Side-chain swaps in an antibody against polyhydroxyalkanoic acid synthase

The target is polyhydroxyalkanoic acid synthase from Pseudomonadota, or possibly one domain of it: MAKPMVVEIPHELGRDEARRRIDEGTVRVREALGKSGIAINTLAWTGDRLDYSVTAMTQTVDGQIDVGQDVVRVEVRMPLLLSMFAQKIQKIVGKEGNKLLLTKK

The starting binder is an antibody Fv, numbered sequentially along each chain: VH: EVQLVESGAEVKKPGSSVKVSCKASGGSFKNHAVSWVRQAPGQGLEWMGRIISKIGTTRYAQKFQGRVTITADESTSTAYMELSSLRSEDTAVYYCARGTEWNLGEGMAYWGQGTTVTVSS VL: QSALTQPASVSGSLGQSVTISCTGTSSDIEGYGYFSWYQQHPGKAPNLMIYDTTRPSGVSNRFSGSKSGNTASLTISGLQAEDEADYYCSSKNVDGLEVFGGGTKLTVL

Folding the sequences together gives this model.
Amino acid sequence: MAKPMVVEIPHELGRDEARRRIDEGTVRVREALGKSGIAINTLAWTGDRLDYSVTAMTQTVDGQIDVGQDVVRVEVRMPLLLSMFAQKIQKIVGKEGNKLLLTKK
Amino acid sequence: EVQLVESGAEVKKPGSSVKVSCKASGGSFKNHAVSWVRQAPGQGLEWMGRIISKIGTTRYAQKFQGRVTITADESTSTAYMELSSLRSEDTAVYYCARGTEWNLGEGMAYWGQGTTVTVSS
Amino acid sequence: QSALTQPASVSGSLGQSVTISCTGTSSDIEGYGYFSWYQQHPGKAPNLMIYDTTRPSGVSNRFSGSKSGNTASLTISGLQAEDEADYYCSSKNVDGLEVFGGGTKLTVL
Repeated sequence: MAKPMVVEIPHELGRDEARRRIDEGTVRVREALGKSGIAINTLAWTGDRLDYSVTAMTQTVDGQIDVGQDVVRVEVRMPLLLSMFAQKIQKIVGKEGNKLLLTKK
Repeated sequence: EVQLVESGAEVKKPGSSVKVSCKASGGSFKNHAVSWVRQAPGQGLEWMGRIISKIGTTRYAQKFQGRVTITADESTSTAYMELSSLRSEDTAVYYCARGTEWNLGEGMAYWGQGTTVTVSS
Repeated sequence: QSALTQPASVSGSLGQSVTISCTGTSSDIEGYGYFSWYQQHPGKAPNLMIYDTTRPSGVSNRFSGSKSGNTASLTISGLQAEDEADYYCSSKNVDGLEVFGGGTKLTVL
């Protein structure tokens, strides 16, 4: 049982546009994970919260993304084995989140 | 190691403004939220607001909305808090604080030494 | 505002354990799920003791944090004289607003 990892990603988009970009990203992620044989158990919005759960090789990662006016909060719950890499994963999520949310269109 | 160094103590008259600075040494405010917290004599901690330094967006506690302005200069690793229309109840120690990494929600790990602002006639 | 409720004081004897509670309103706090704990000795800036349920590097393992529903708890085991201080919880919502509890004075007997 691993401790949840939390990453907060700043943005200047406002809640609606940030949510829209994240939702667009889920389409791409769903497509990419399908090609890689990774099962998507949950990927669903409730208001401004996206709940997710994916399973690869019997390891399940789940959590939520909460969309705020100038911050997106990502919580990742991972199996104990994967938690050994939590800090590296945290940095990757922060870096990719910055690319998604701070890049102008 | 990151150290936050605040500007010196201030004595102000009611109705005036104060601007406290907070400079990071051994680090920066880039990719961090900088928070301002005050503490009146004998009282608890009171969150005033924060700025996300990289993008310049701010959030203020409702109590201070309209009187507080928080800014940051990323090039000098310095944040500022300006409180206007000062009253005697604004007498307090003013702290700046920063988180540890990219994670804006890891709490306030680094604190300035505090700036005493005294409002008296 | 007064979204976080802490006891005004707690006490414990040297070597014992104490727990300080911090209770928020259910919807705003549970939605975000993030509490922090700060220790403050007189005349000094606060020290971060727990963020969420994680102990930062350099904080004694006698300090532990937990949460259940809208209540966070700080437990201090093996009480020592230097643990006598004020303790504050805080919570932050998704829109970046943060609030402190009123603080708890810990007395070590």

The site spans the target's strand residues Val6, Glu8, Pro10, Arg49, Asp66, Val67, Val71 and Arg73, its loop residues His11, Glu12, Gly68, Gln69 and Asp70, and Arg15 on a helix. Antibody residues are labelled heavy or light throughout, and unlabelled residues belong to the target. Every structure and outcome here is computed, and none comes from an assay. Each variant is built on the current lead and compared with it, beginning with the starting antibody.

The first variant, heavy T57N/light Y34Q, scores far below the start. Heavy Thr57 in CDR-H2 hydrogen bonds to Asp70 and rests against it, while light Tyr34 in CDR-L1 lies against Arg73. The new amides may be poor substitutes for a branched hydroxyl side chain and an aromatic ring, but the variant cannot be placed reliably enough to tell.

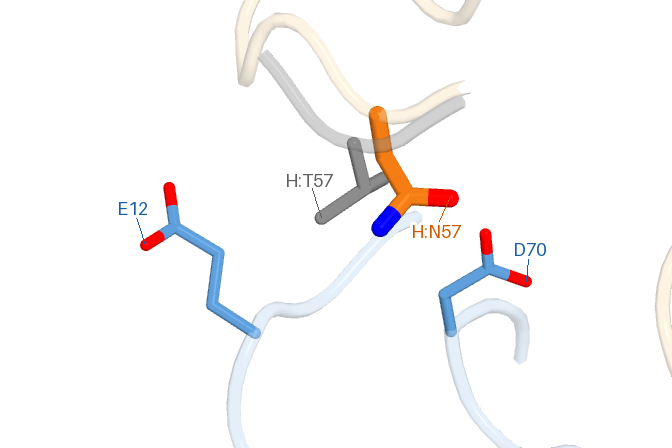
Heavy T57N near Glu12 and Asp70, with the old side chain in gray, the new one in orange and target residues in blue. Dashes in these pictures mark polar contacts in a single prediction; some don't hold up in repeat predictions, and the text doesn't count them.

Heavy N103W/E106S, in CDR-H3, leaves predicted binding about the same. Heavy Asn103 hydrogen bonds to the Val6 backbone, whereas tryptophan only brushes Val6, Val7, Glu8 and Gln90. Serine loses the faint contact of heavy Glu106 with Gln90. The antibody shifts, and heavy Leu104 no longer packs against Glu8 and Pro10. Neither swap is kept.

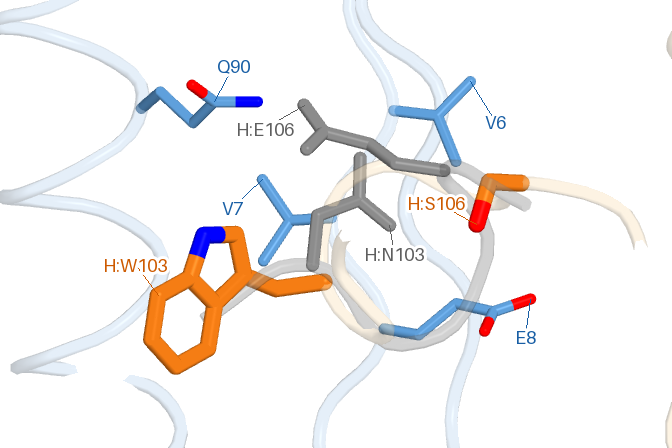
Heavy N103W/E106S with the target's Val6, Val7, Glu8 and Gln90.

Heavy N103R/light Y51F scores roughly level with the start and is set aside. Arginine leans against Val6 in place of the hydrogen bond, and light Gly31 loses its backbone hydrogen bond to Arg49. Light position 51, in the framework, has no steady target contact with either ring. Neither lost bond appears indispensable.

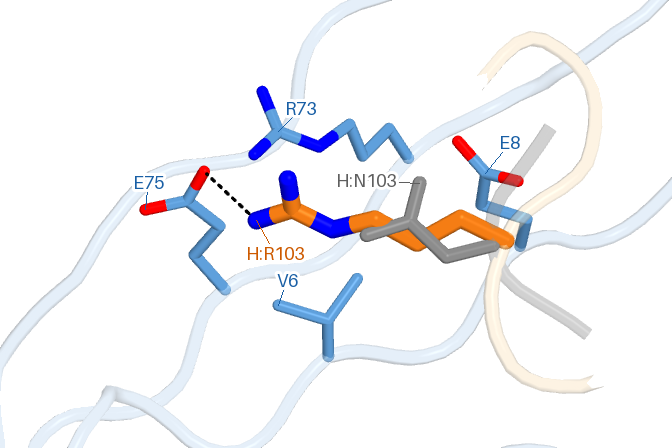
Heavy N103R near Val6, Glu8, Arg73 and Glu75, with the old binder laid onto the new pose.

With heavy R59S/light T54H, the modelled interaction gets weaker. Heavy Arg59 only grazes Asp70, as light Thr54 does Lys3, and the positions of their replacements are uncertain. Losing a positive charge near Asp70 could matter, but such marginal contacts do not really explain the drop.

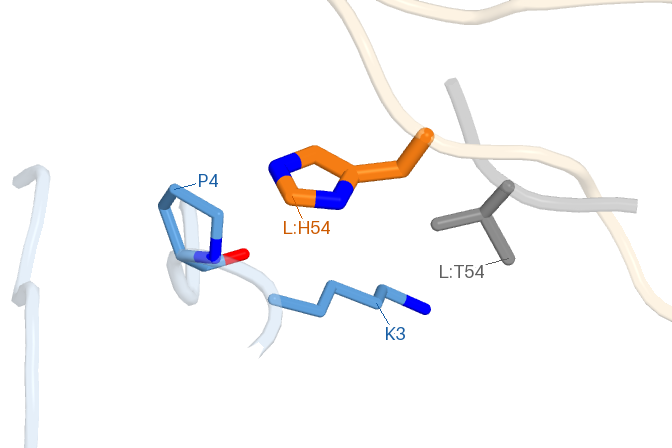
Light T54H beside the target's Lys3 and Pro4.

Heavy I52V/G105I is predicted to impair binding greatly. Heavy Ile52 sits against Pro10, and the backbone of heavy Gly105 hydrogen bonds to Glu8. No dependable complex emerges. A branched side chain may crowd CDR-H3 where glycine fits, although shortening heavy Ile52 could also contribute.

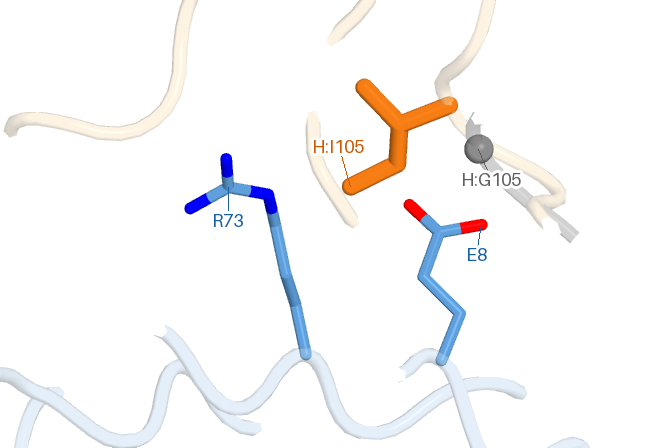
Heavy G105I with the target's Glu8 and Arg73.

Heavy N103A/light D95N is a much poorer predicted binder, with no trustworthy placement. Light Asp95 in CDR-L3 forms a salt bridge with Arg15 and a hydrogen bond to the Gln69 backbone. Asparagine keeps its size but removes the charge. Alanine cannot make heavy Asn103's side-chain bond to Val6 either, but earlier variants tolerate that loss, so suspicion falls on the light swap.

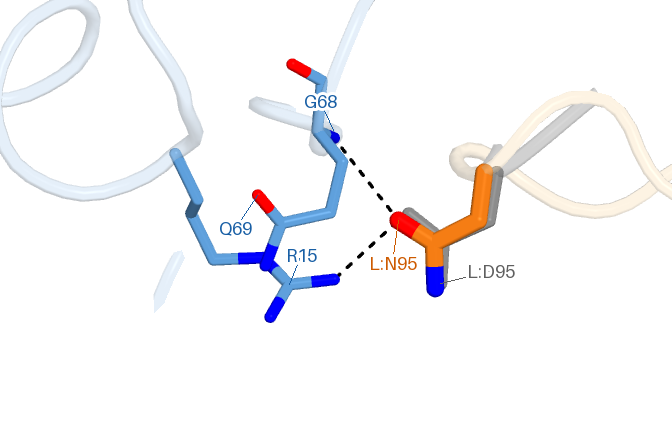
Light D95N near the target's Arg15, Gly68 and Gln69.

The pair heavy E106R/light V94K is computed to be unfavorable. Heavy Glu106 lies at the margin by Gln90, while light Val94 nestles against Asp66 and Gly68. Lysine might seem a match for Asp66, but a long, charged chain may fit poorly where a compact, nonpolar one sits. The new contacts are unresolved, and either swap could be responsible.

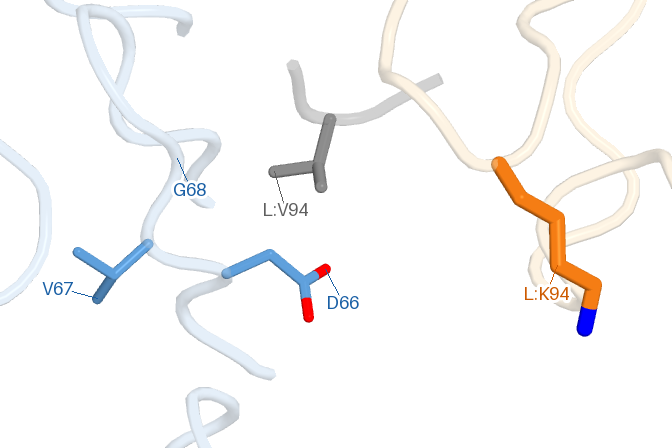
Light V94K near Asp66, Val67 and Gly68, with the variant laid onto the earlier design's pose.

Light V94K/D95N scores below the start, which remains the current lead. These swaps replace both the valine against Asp66 and Gly68 and the acid paired with Arg15. The bound geometry is uncertain, but a more positive CDR-L3 plausibly suits that arginine less well. The drop is smaller than for heavy N103A/light D95N, so the accompanying swap seems to matter too.

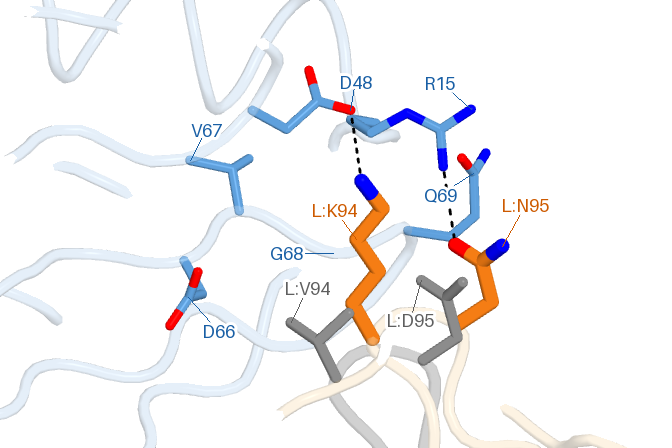
Light V94K/D95N with Arg15, Asp48, Asp66, Val67, Gly68 and Gln69 of the target.

Heavy W102L/light V94I is predicted to improve binding and becomes the current lead. Heavy Trp102 only skims Glu8, whereas the smaller leucine settles against Glu8 and Pro10. Light Ile94 keeps valine's contacts with Asp66 and Gly68 and, being a carbon larger, also reaches Val67. The backbones of heavy Asn103 and heavy Leu104 now hydrogen bond to Glu8, and light Asp95 packs against Gln69, although heavy Ile52 and heavy Leu104 lose their packing with Pro10. A closer fit of both CDR3 loops probably explains the gain, which cannot be assigned to either swap alone.

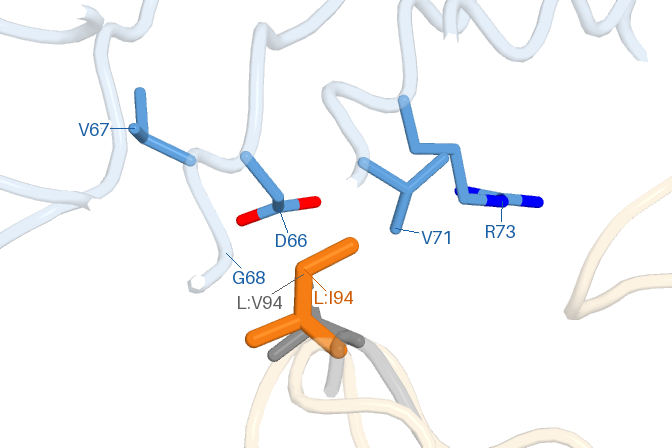
Light V94I among the target's Asp66, Val67, Gly68, Val71 and Arg73.

Heavy R50Y/L102G scores far below this new lead. Heavy Arg50 forms a salt bridge with Asp70 that neutral tyrosine cannot reproduce. Glycine removes the side chain lying against Glu8 and Pro10 and may loosen the loop. Either loss could explain why the prediction finds no convincing arrangement.

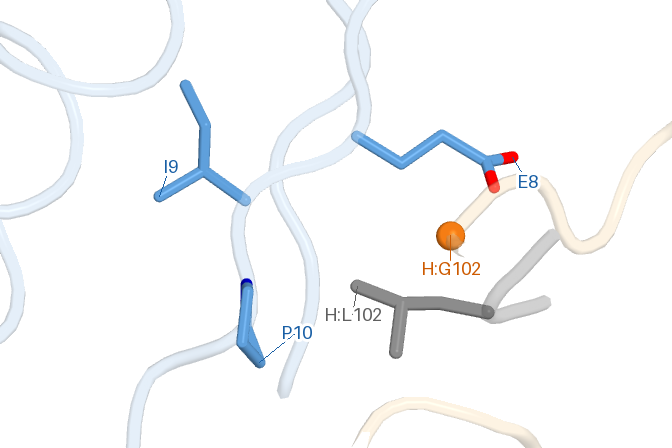
Heavy L102G near Glu8, Ile9 and Pro10, with the variant overlaid on the earlier design's pose.

Light I94L/D95Q makes the modelled interaction much weaker. Leucine moves the branch point of the side chain covering Asp66, Val67 and Gly68. Glutamine lengthens and neutralizes the one that meets Arg15 and Gln69. Without a reliable structure, the lost salt bridge is a likely cause, and altered shape may add to it.

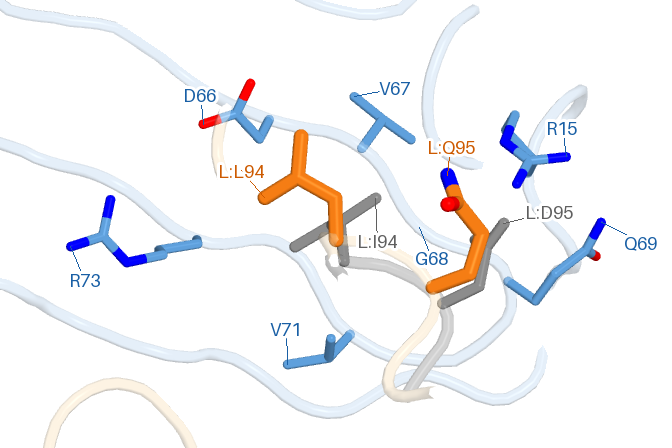
Light I94L/D95Q on the earlier design's pose, with Arg15, Asp66, Val67, Gly68, Gln69, Val71 and Arg73.

Light Y34H/D95A is computed to be strongly unfavorable, and its placement is unclear. In the current lead, light Tyr34 both hydrogen bonds to Arg73 and lies against it, which the shorter histidine may not manage. Alanine has no polar group to take over light Asp95's bonds to Arg15 and Gln69.

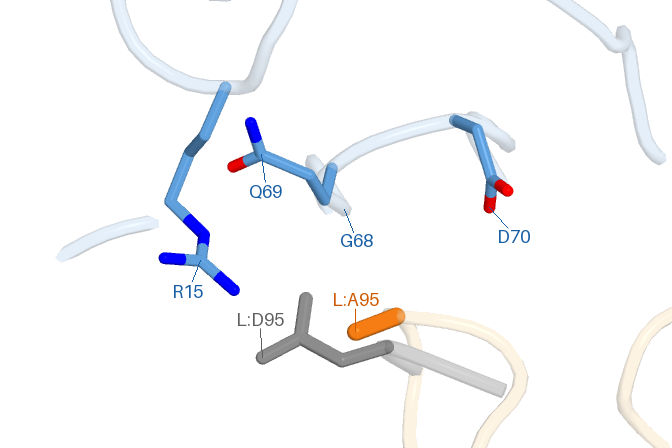
Light D95A with the target's Arg15, Gly68, Gln69 and Asp70.

Heavy N103V/E106R scores above the current lead and replaces it. Heavy Val103 keeps asparagine's backbone hydrogen bond to Glu8 and adds packing against Glu8 and Pro10. Heavy Arg106 brushes Val6, where the glutamate has no steady contact, and heavy Leu102 now meets Val6 too. Compact, branched valine may suit this strand better than the bulky or tiny residues tried earlier, though its effect is not isolated. Heavy E106R also appears in a losing variant, which shows how little a pair can reveal about one member.

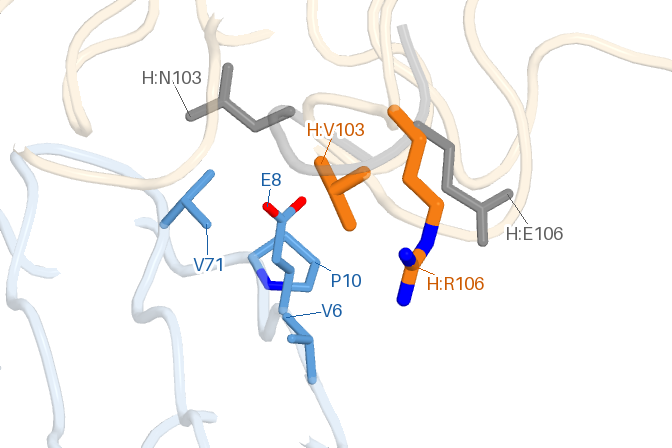
Heavy N103V/E106R beside the target's Val6, Glu8, Pro10 and Val71.

Heavy I52H/light Y32T is a far poorer predicted binder. Heavy Ile52 now only skirts Pro10, Asp70 and Val71, while light Tyr32 rests on Asp66. Histidine may fit awkwardly in the isoleucine's space, and threonine probably lacks the tyrosine's reach, but the model is too uncertain to confirm either idea.

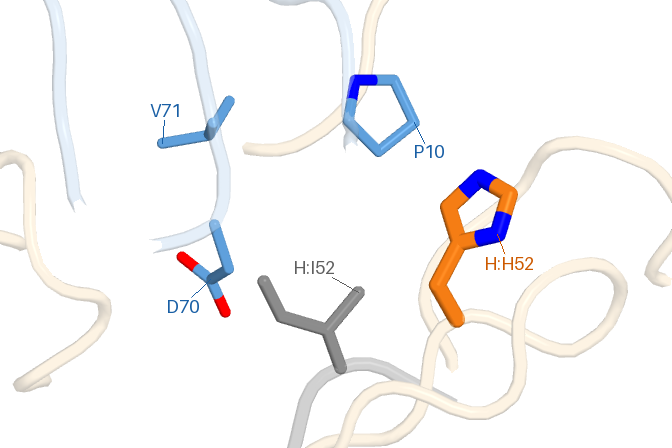
Heavy I52H near the target's Pro10, Asp70 and Val71.

With heavy I55K/light G31Y, predicted binding is sharply impaired and no clear binding mode remains. Heavy Ile55 lies across Pro10, His11 and Glu12, and lysine may sacrifice that fit despite the nearby acid. Light Gly31 is just within reach of Arg49, where a tyrosine ring could cause crowding.

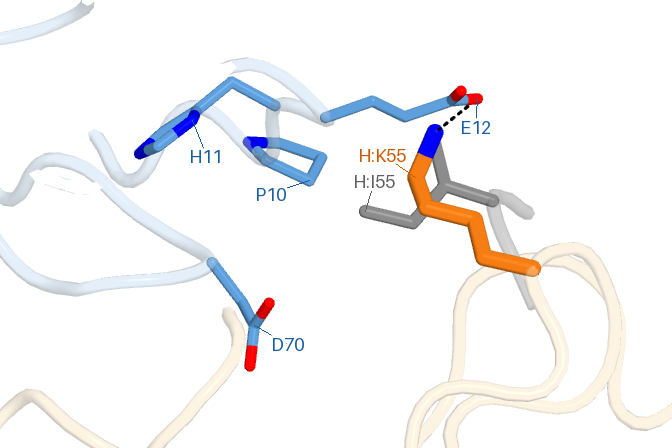
Heavy I55K with the target's Pro10, His11, Glu12 and Asp70.

Heavy T57R/light I94G scores far below the current lead. Arginine complements Asp70 in charge but may be too long to replace heavy Thr57's close hydrogen bond. Glycine strips away the light Ile94 side chain, which now spans Asp66, Val67, Gly68 and Arg73. Where the altered loops sit is unresolved.

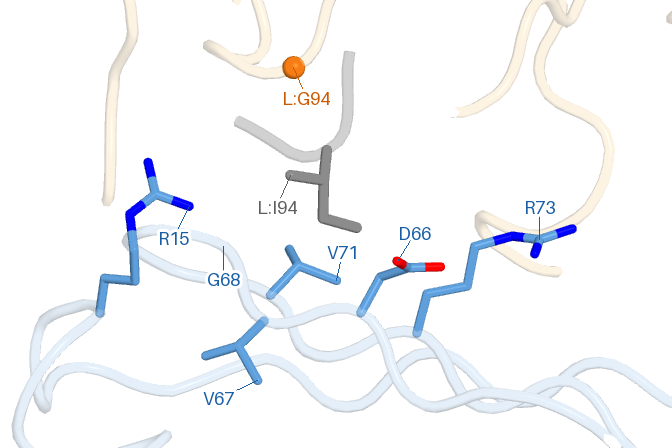
Light I94G on the earlier design's pose, with Arg15, Asp66, Val67, Gly68, Val71 and Arg73.

For light Y34G/D95N, the modelled interaction gets far weaker. Light Tyr34 now hydrogen bonds to Glu8 and contacts both Glu8 and Arg73, and glycine offers neither ring nor hydroxyl. Asparagine again removes the charge facing Arg15. The variant has no credible fit, perhaps because two light-chain anchors go at once.

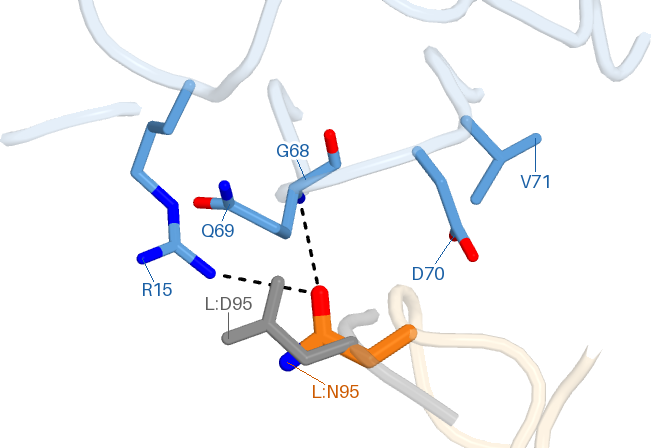
Light D95N among the target's Arg15, Gly68, Gln69, Asp70 and Val71.

Heavy G105R/light Y34W is computed to be highly unfavorable. Heavy Gly105 makes only glancing contact with Glu8, and the arginine replacing it lands near Arg73, where like charges probably repel. Tryptophan stays against Arg73 but loses light Tyr34's hydrogen bond and packing with Glu8. Heavy Val103 also stops packing against Glu8 and Pro10, and a new contact between heavy Arg59 and Gln69 apparently does not compensate.

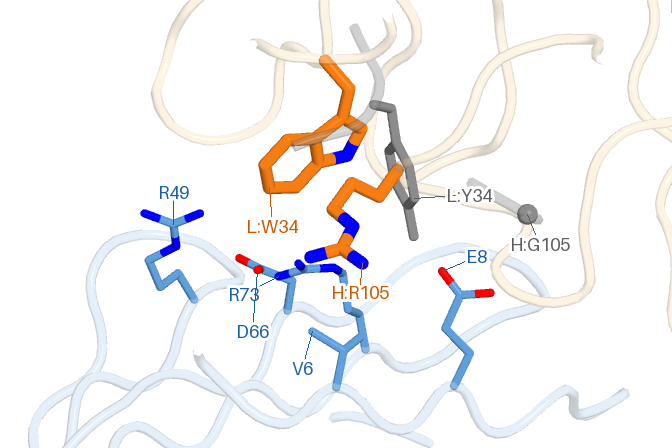
Heavy G105R/light Y34W with the target's Val6, Glu8, Arg49, Asp66 and Arg73.

The best design overall carries heavy W102L/N103V/E106R and light V94I. It is a far better predicted binder than the start, and its interface is modelled with moderate confidence.

Its sequence is: VH: EVQLVESGAEVKKPGSSVKVSCKASGGSFKNHAVSWVRQAPGQGLEWMGRIISKIGTTRYAQKFQGRVTITADESTSTAYMELSSLRSEDTAVYYCARGTELVLGRGMAYWGQGTTVTVSS VL: QSALTQPASVSGSLGQSVTISCTGTSSDIEGYGYFSWYQQHPGKAPNLMIYDTTRPSGVSNRFSGSKSGNTASLTISGLQAEDEADYYCSSKNIDGLEVFGGGTKLTVL

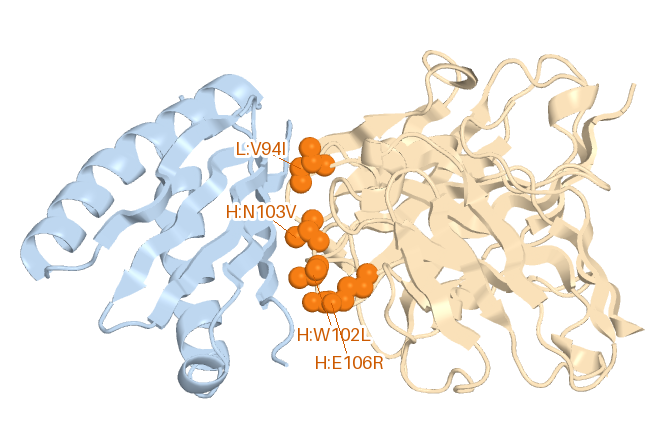
The final complex, with the target in pale blue, the binder in pale orange and side chains that differ from the start as orange spheres.

Against this target, the predictions favor medium-sized aliphatic side chains along Val6, Glu8 and Pro10. Heavy Leu102, heavy Val103 and heavy Leu104 cover that strand, the latter two also bonding to Glu8 through their backbones. Branched nonpolar residues suit two further patches, with heavy Ile55 across Pro10 to Glu12 and light Ile94 across Asp66 to Gly68 and Arg73.

Around this packing, they favor retaining specific polar partners: an acid at light 95 for Arg15 and the Gln69 backbone, arginine at heavy 50 and a short hydroxyl side chain at heavy 57 for Asp70, and tyrosines at light 32 for Asp66 and light 34 for Glu8 and Arg73.

Because the swaps come in pairs, each single-position lesson is an inference. The most consistent warning is against neutralizing light Asp95 or replacing light Tyr34. The predictions also discourage lysine at heavy 55 or light 94, glycine at the packing positions, and bulk in place of heavy Gly105, especially a positive charge beside Arg73.